Biochemist: The target is a bacterial carrier domain-containing protein, possibly just one domain of it, and the binder is an antibody Fv.

Target sequence: MLTHDEVVTRLCELLTPFKKEGVILESNTQLVADLGLDSMQVMELLSTIEDEFDISVPLNIVPEVRTVHDLADRISKLVVPAS

Starting Fv: VH: EVQLVESGGGLVQPGGSLRLSCAASGFTLKVGETNWVRQAPGKGLEWVGEIRKKGKSGTTHYAESVKGRFTISRDDSKNSLYLQMNSLKTEDTAVYYCAREVWQEDDSTGVWDSRFPWGQGTTVTVSS VL: DIVMTQTPLSLSVTPGQPASISCKSSQSVATPFGTAALNWVLQKPGQSPQRLIYEVSNRDSGVPDRFSGSGSGTDFTLKISRVEAEDVGVYYCMQTLESYTFGQGTKLEIK

This is the structural model for those sequences.
């Protein structure tokens, strides 16, 4: 079972290739404003997230996600254990 | 700008096979789901199947009417989708479309826009 | 499977008059995020389908504002406030939550 904070930690790890020198990746980091991701890079990130978390990510979340926190919140709702 | 183009349709006898292609441009097929939808002459739209990326689980799903006979695959290096149709029946006669949702950000405004391209269709005729 | 049921299956409308199409789903089409995966698609004569509305009420770019969508739960409606000659074709509701499924289609004609 993954907590929101554990999802944030994993997301920050996945975002490491995009960080600029001196930037600290954290929950409030903005995907576009702080990291400068373009549309294709956002889609590549989603592909990596699907692999990392073994989920399918609906693309309609994209306009509502600005920060790592926002993304983690959406992922957490998708990573629901079968019981 | 975003575009899907189907190809590979033709005339085939019952029991035969045919492979359709769907080429995407302006966006990547790697994420999200991509669908095959067909339309028999004079009939409505019928979903055939989908492919999506999902880690360890299966990546394809099919309508019951084609399950076991049709296989969807994707070649990410060619940004293309395929429909392998085997054991074709006369009721498979239709125009076949690929279609999916696409989200793109306008770099100048930061606003994400939703689009839903459909290809022009490729005709499959299954007849003796 | 989520069954989508449209009514009516055929409409004949005088130009300038409103039209309304109902779509009912056999079960919820709500996503985990509180949105609904309900879309409206138009196929004009001789053309490929085109999406008009996504997530119940959002118009695709270039779709005239005389088209509006509404609904919640399992009941959804497409309205055309003033039908024009270019609006002829077959309208489908389409759910995209689990595998796509389509309504039977509603053929719109000018009276």
């Amino acid at each position: 079972m993954l907590t929101h904070d554990e999802v944030v930690t994993r997301l920050c790890e996945l975002l490491t290739p995009f960080k600029k020198e001196g930037v600290i990746l954290e929950s409030n980091t903005q995907l576009v404003a702080d990291l400068g991701l373009d549309s294709m890079q956002v889609m590549e990130l989603l592909s990596t997230i699907e692999d990392e978390f073994d989920i399918s990510v609906p693309l309609n979340i994209v306009p509502e996600v600005r920060t790592v926190h926002d993304l983690a919140d959406r992922i957490s709702k998708l990573v629901v254990p079968a019981s | 700008e975003v575009q899907l183009v189907e190809s590979g349709g033709g005339l085939v006898q019952p029991g035969g096979s045919l492979r359709l292609s769907c080429a995407a441009s302006g966006f990547t097929l790697k994420v999200g789901e991509t669908n095959w939808v067909r339309q028999a002459p004079g009939k409505g739209l019928e979903w055939v199947g989908e492919i999506r990326k999902k880690g360890k689980s299966g990546t394809t799903h099919y309508a019951e009417s084609v399950k076991g006979r049709f296989t969807i695959s994707r070649d990410d290096s060619k940004n293309s989708l395929y429909l392998q149709m085997n054991s074709l029946k006369t009721e498979d006669t239709a125009v076949y479309y690929c279609a999916r949702e696409v989200w793109q950000e306008d770099d100048s405004t930061g606003v994400w826009d939703s689009r839903f391209p459909w290809g022009q269709g490729t005709t499959v005729t299954v007849s003796s | 499977d989520i069954v989508m049921t449209q009514t009516p299956l055929s409409l004949s409308v005088t130009p300038g008059q409103p039209a309304s199409i109902s779509c009912k789903s056999s079960q919820s089409v709500a996503t985990p995020f509180g949105t609904a995966a309900l879309n409206w698609v138009l196929q004009k004569p001789g053309q490929s389908p085109q999406r008009l509305i996504y997530e119940v009420s959002n118009r695709d770019s270039g779709v005239p504002d005389r088209f509006s969508g509404s609904g919640s739960g399992t009941d959804f409606t497409l309205k055309i406030s003033r039908v024009e000659a270019e609006d002829v074709g077959v309208y489908y509701c389409m759910q995209t939550l689990e595998s796509y499924t389509f309504g039977q289609g509603t053929k719109l004609e000018i009276k």

What is the site like?

Structural biologist: It is mostly helical, with hydrophobic target residues such as Met43 and Leu59 alongside acidic ones such as Glu44 and Asp51. All structures and binding effects here are computed and would need confirming by experiment. HC and LC mark the binder's heavy and light chains, each numbered sequentially.

Biochemist: What does HC Gly32Pro, in CDR-H1, do?

Structural biologist: Predicted affinity falls. The glycine just grazes target Leu59, and with proline the complex cannot be placed reliably. The ring may crowd this spot or restrict the loop's backbone. Glycine stays.

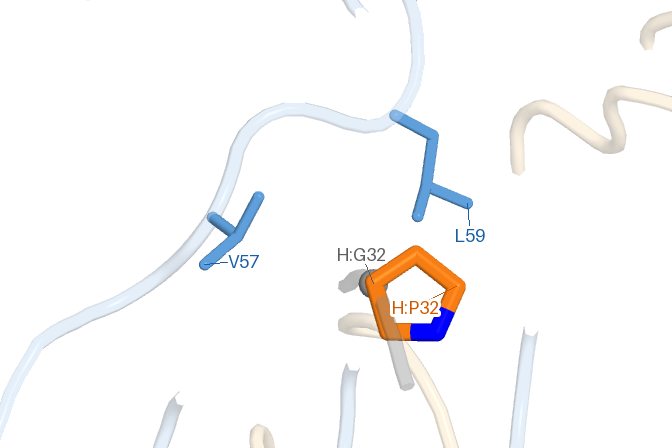
HC Gly32Pro laid onto the earlier pose, with the old residue gray, the new one orange, and target Val57 and Leu59 blue. Dashes in these pictures mark polar contacts in a single prediction; a bond that most other predictions lack is treated as absent in the text.

Biochemist: And HC Thr28Ser with HC Lys30Ala, in the same loop?

Structural biologist: The modelled interface deteriorates, so neither is kept. HC Thr28 rests against target Met40 and Met43, while HC Lys30 forms a salt bridge with target Glu44. Neither smaller replacement holds a contact, and HC Val31 loses target Leu59 too. Lost packing, lost charge pairing or both could be responsible.

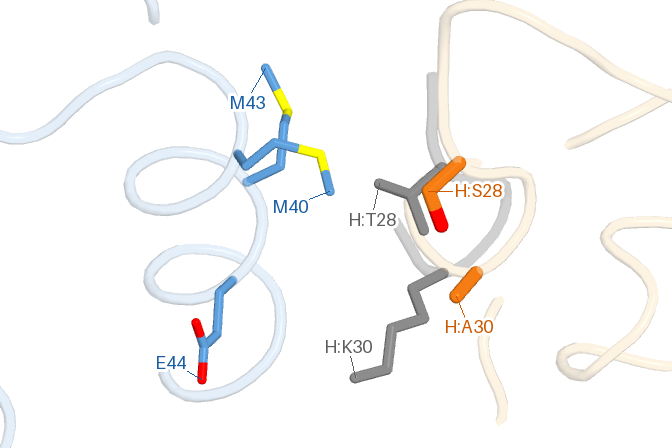
HC Thr28Ser and HC Lys30Ala with target Met40, Met43 and Glu44.

Biochemist: What about HC Gly32Leu?

Structural biologist: Predicted affinity falls sharply, and the edit is dropped. Leucine might seem a natural partner for target Leu59, which the glycine only brushes, but no dependable pose emerges. There is probably too little room for it.

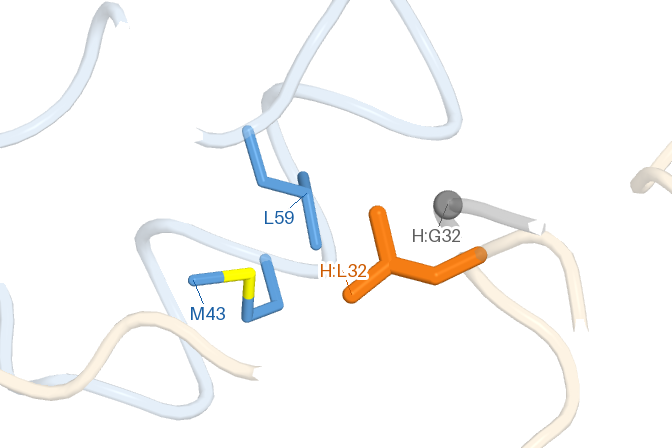
HC Gly32Leu overlaid on the earlier pose, beside target Met43 and Leu59.

Biochemist: In CDR-H2, how do HC Arg52Ser and HC Gly55Ala fare together?

Structural biologist: They lower predicted affinity and are set aside. The arginine lightly touches target Ser56, and the glycine skims target Glu50, Asp54 and Ile55; their replacements make no lasting contact. HC Lys54 gains a salt bridge to target Asp51, but HC Val31 comes off target Leu59. The original residues may help position the loops.

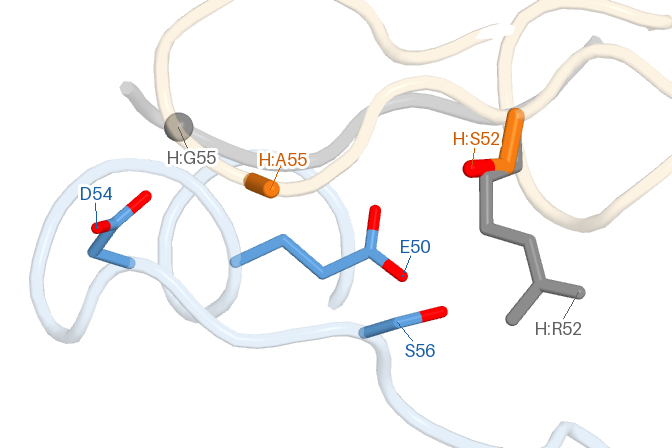
HC Arg52Ser and HC Gly55Ala with target Glu50, Asp54 and Ser56.

Biochemist: What happens with HC Gly32Val?

Structural biologist: The modelled interface deteriorates badly. Glycine's light touch on target Leu59 again gives way to an uncertain pose. Since proline, leucine and valine all lose, I infer that the position needs glycine's small size or backbone freedom. The start remains the best design so far.

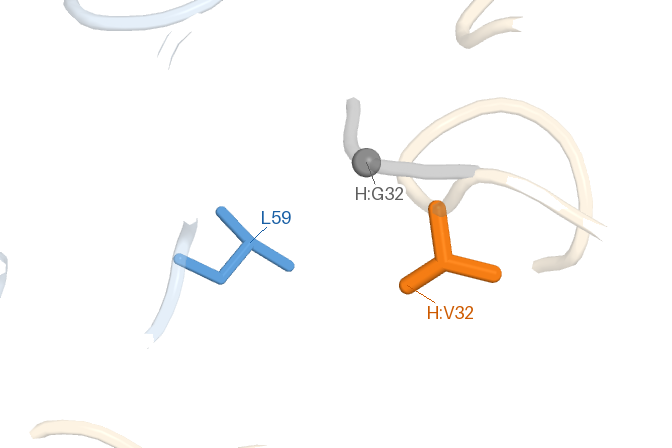
HC Gly32Val beside target Leu59.

Biochemist: Over in CDR-L1, what comes of LC Thr31Asp with LC Thr35Leu?

Structural biologist: Predicted affinity rises, and both edits carry forward. LC Thr31 has no stable partner, whereas the aspartate hydrogen-bonds to target Asn60, whose amide is a suitable donor for a carboxylate. LC position 35 only grazes that asparagine before and after. HC Trp103 also gains packing on target Val62, and LC Pro32 on target Leu78. The new bond is a plausible contributor, but this step does not separate the edits.

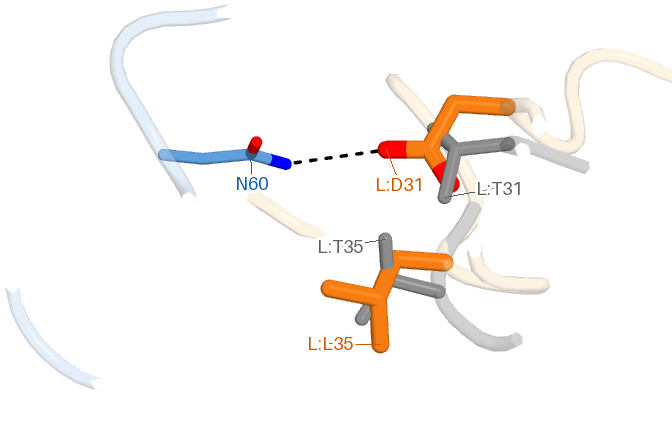
LC Thr31Asp and LC Thr35Leu with target Asn60.

Biochemist: How about HC Thr28Trp plus HC Trp112Ile?

Structural biologist: There is a large fall in predicted affinity, so both are discarded. HC Trp112, in CDR-H3, spreads across target Ser39, Val42, Met43, Val62 and Pro63, of which isoleucine reaches only Val62. The backbone hydrogen bond from HC Glu105 to target Ser39 also goes, while HC position 28 keeps target Met40. Losing the broad ring is a likely cause, though the other edit may contribute.

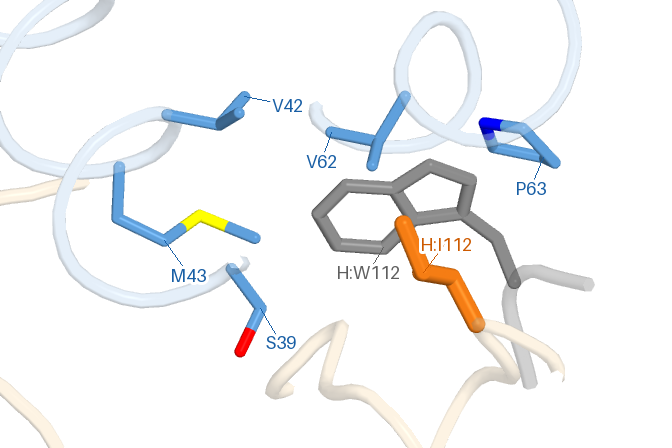
HC Trp112Ile with target Ser39, Val42, Met43, Val62 and Pro63.

Biochemist: And HC Phe27Leu with LC Pro32Arg?

Structural biologist: Predicted affinity is essentially unchanged, and neither is adopted. Either residue at HC position 27 just brushes target Met40. The arginine keeps proline's contact with target Leu78, adds target Ala82, and hydrogen-bonds to the backbone of target Lys77 and Val80. HC Thr28 also picks up target Met43. However, LC Asp31 loses target Asn60, HC Trp103 loses target Val62, and LC Phe33 loses target Pro58. Gains and losses appear to cancel.

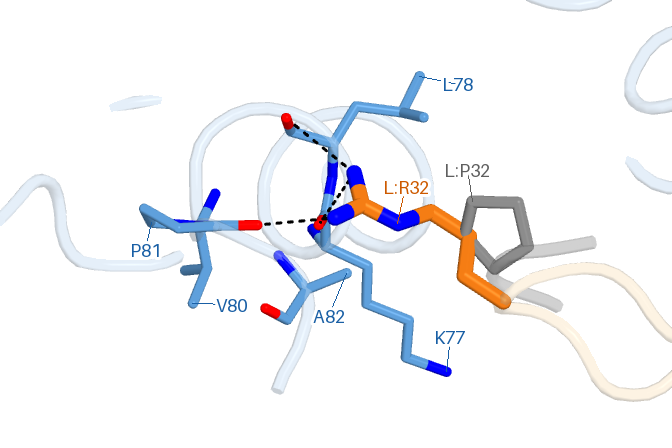
LC Pro32Arg with target Lys77, Leu78, Val80, Pro81 and Ala82.

Biochemist: What follows from HC Gln104Pro together with LC Asp31Thr?

Structural biologist: The modelled interface deteriorates severely, and the pair is dropped. Beforehand, the glutamine skims target Ser39 and the aspartate bonds to target Asn60; afterwards there is no trustworthy pose to read. Proline could distort CDR-H3 while the return to threonine gives up a hydrogen bond, but their shares are unknown.

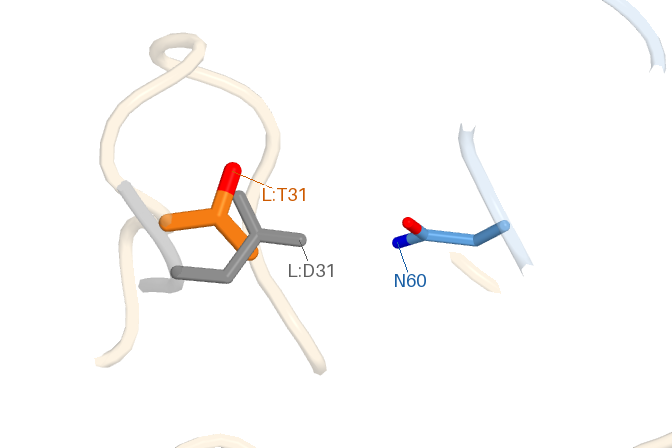
LC Asp31Thr beside target Asn60.

Biochemist: What does HC Gly55Ser do alone?

Structural biologist: Predicted affinity holds about level. In the best design so far this glycine has no persistent contact, and serine only just reaches target Asp51. A small side chain seems tolerated, but glycine stays.

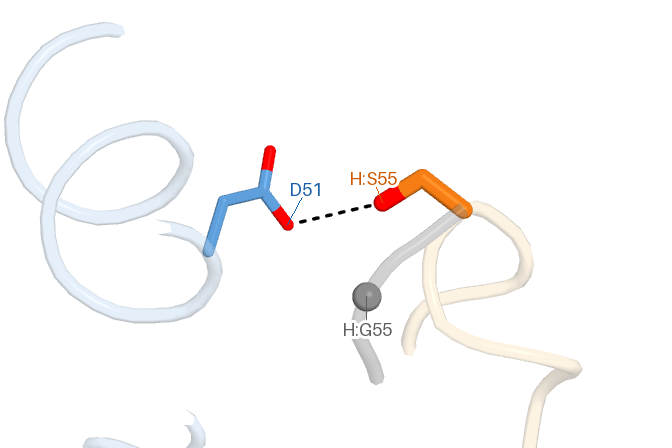
HC Gly55Ser near target Asp51, with the old binder laid onto the new pose.

Biochemist: And HC Trp112Gln with LC Asp31Asn?

Structural biologist: Predicted affinity falls steeply, so neither is retained. The tryptophan's packing around target Val42 and Met43 and the aspartate's bond to target Asn60 give way to a complex too uncertain to interpret. Polar glutamine should suit that largely hydrophobic patch poorly, though the tryptophan edit again has a companion.

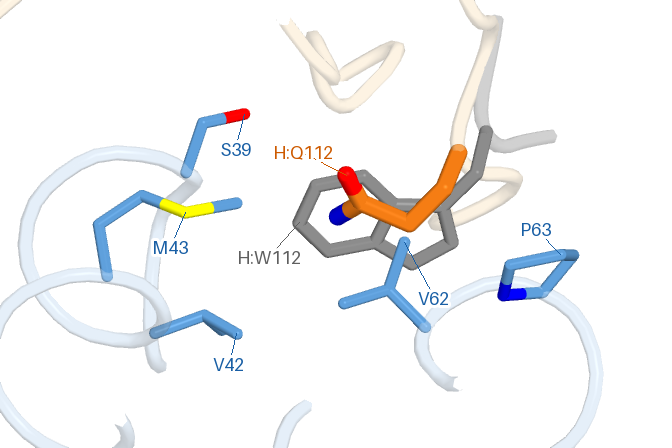
HC Trp112Gln overlaid on the earlier pose, with target Ser39, Val42, Met43, Val62 and Pro63.

Biochemist: How does HC Glu101Met, in CDR-H3, fare?

Structural biologist: The modelled interface deteriorates greatly, and glutamate stays. It hardly reaches target Leu59, whereas methionine packs against target Leu59 and Asn60, and HC Trp103 gains a hydrogen bond to that leucine's backbone. Yet HC Glu105 loses its bond to target Ser39, HC Trp112 leaves target Met43, and LC Phe33 leaves target Pro58. The local gain may come at the price of shifting the wider interface.

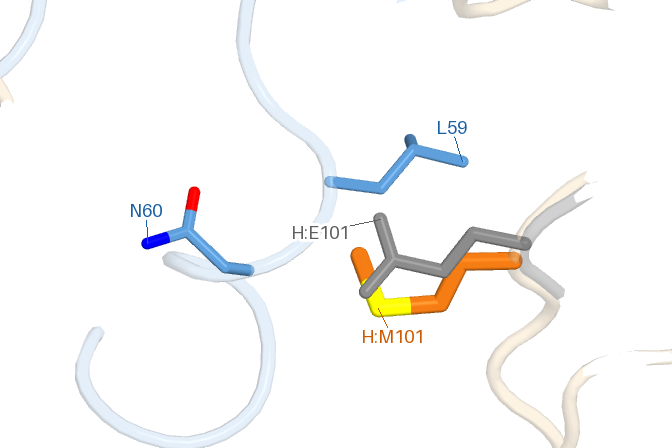
HC Glu101Met with target Leu59 and Asn60.

Biochemist: What about LC Ala37Leu in CDR-L1 with LC Ser99Gly in CDR-L3?

Structural biologist: The modelled interface improves, making this the best design so far. Neither original residue holds a target contact; the leucine merely brushes target Asn60, and the glycine adds none. HC Lys53 trades its hydrogen bond to target Ser47 for packing on target Glu50 and a backbone hydrogen bond to target Ser56, and HC Lys54 meets target Ile55. Meanwhile LC Pro32 loses target Leu78, and LC Phe33 loses target Pro58. Contacts at the edited positions do not explain the gain, which may be indirect.

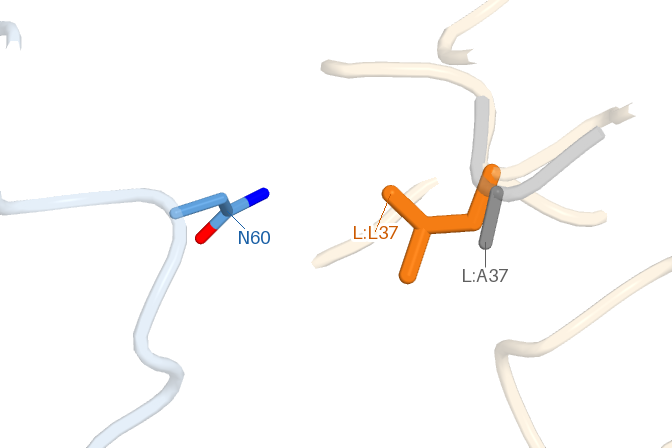
LC Ala37Leu beside target Asn60.

Biochemist: What is the effect of HC Thr28Leu?

Structural biologist: Predicted affinity falls, so threonine remains. Leucine keeps target Met40 and adds target Glu44, but HC Val31 loses its packing on target Ser47, HC Lys53 its bond to that serine's backbone, and HC Lys54 its contact with target Ile55. Extra bulk may lever neighbouring residues away.

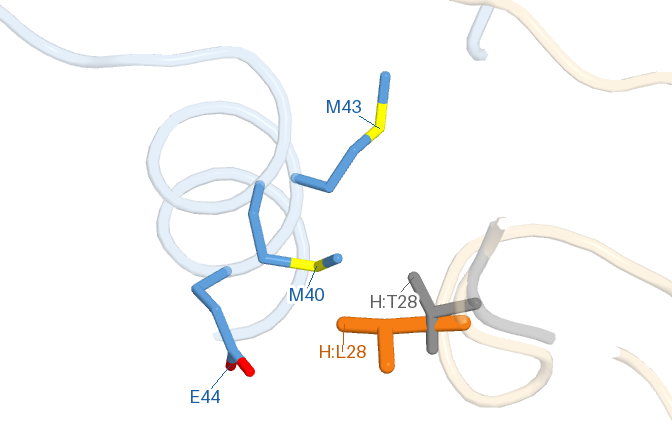
HC Thr28Leu with target Met40, Met43 and Glu44.

Biochemist: And HC Glu105Leu, in CDR-H3?

Structural biologist: Predicted affinity rises, and the edit is kept. The backbone hydrogen bond to target Ser39 survives, and leucine adds packing against target Val32. It probably helps by meeting a hydrophobic partner without costing other contacts. Removing a negative charge near target Asp38 may help too.

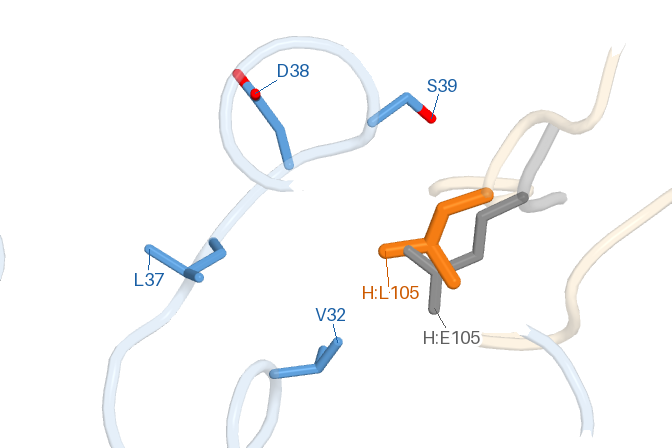
HC Glu105Leu with target Val32, Leu37, Asp38 and Ser39.

Biochemist: How do HC Val31Asn and LC Glu55Thr do together?

Structural biologist: With that pair the modelled interface deteriorates, and both are left out. The valine nestles among target Met43, Leu46, Ser47 and Leu59; asparagine keeps only the methionine, adding a hydrogen bond to its backbone. In CDR-L2, threonine lacks glutamate's bond to target Asn60, perhaps for want of reach. HC Thr28 also loses target Met40. Either edit could account for the decline.

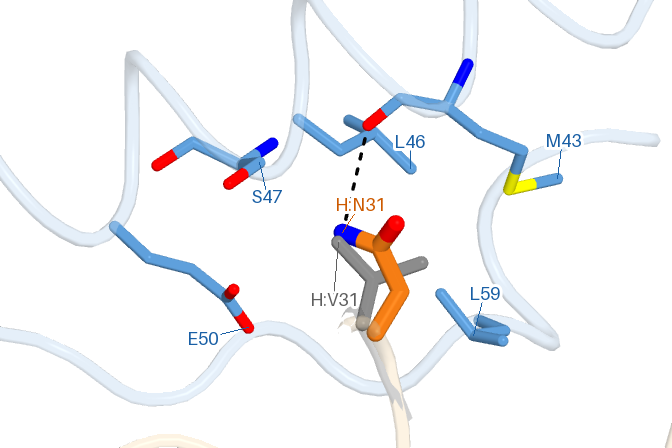
HC Val31Asn with target Met43, Leu46, Ser47, Glu50 and Leu59.

Biochemist: What about HC Thr28Trp with HC Gly55Arg?

Structural biologist: Predicted affinity falls, and neither carries forward. Tryptophan lies against target Met40, as threonine does. The glycine by now shares a backbone-to-backbone hydrogen bond with target Ile55, whereas arginine only skims target Asp51. HC Lys53 loses its packing on target Ser47 and its bond to target Ser56, and HC Lys56 comes off target Asp51. Added bulk at either position may unseat CDR-H2.

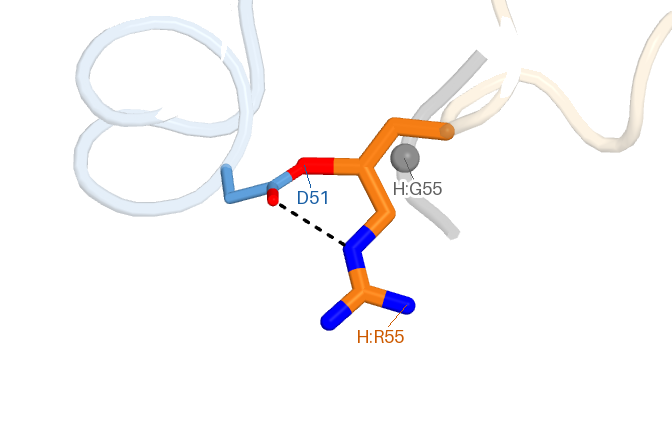
HC Gly55Arg near target Asp51, with the old binder laid onto the new pose.

Biochemist: Which design is best overall?

Structural biologist: The one combining LC Thr31Asp, LC Thr35Leu, LC Ala37Leu, LC Ser99Gly and HC Glu105Leu. Its predicted affinity is far above the start's, and its interface is modelled with confidence.

Its sequence: VH: EVQLVESGGGLVQPGGSLRLSCAASGFTLKVGETNWVRQAPGKGLEWVGEIRKKGKSGTTHYAESVKGRFTISRDDSKNSLYLQMNSLKTEDTAVYYCAREVWQLDDSTGVWDSRFPWGQGTTVTVSS VL: DIVMTQTPLSLSVTPGQPASISCKSSQSVADPFGLALLNWVLQKPGQSPQRLIYEVSNRDSGVPDRFSGSGSGTDFTLKISRVEAEDVGVYYCMQTLEGYTFGQGTKLEIK

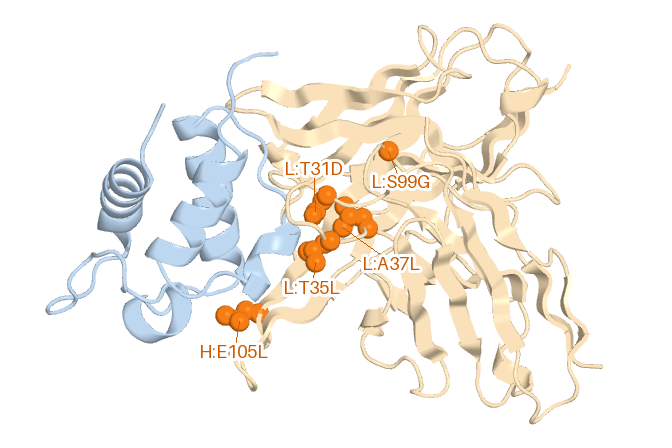
The whole final complex, with the target pale blue, the binder pale orange, and side chains that differ from the start as orange spheres.

Biochemist: So what does this target want from a binder?

Structural biologist: The predictions favor a hydrophobic centre: broad aromatic rings at HC Trp112 and HC Trp103 and a compact HC Val31, together covering target Val42, Met43, Leu46, Leu59, Val62 and Pro63. HC Leu105 extends that packing to target Val32, and LC Phe33 lies against target Ile61, Arg74, Lys77 and Leu78. The case for HC Trp103 and LC Phe33 rests on contacts alone.

Around this centre, they favor HC Lys30 and HC Lys53 opposite target Glu44 and Asp51, and a hydrogen-bond partner for target Asn60. LC Glu55 fills that role in the final model, where the LC Asp31 bond is no longer evident. The retained LC edits are supported only as pairs.

They also favor keeping glycine at HC position 32, threonine at HC position 28, glutamate at HC position 101 and something small at HC position 55. They argue against smaller or polar replacements in the hydrophobic centre, and against bulk that gains a local contact while loosening the rest of the interface.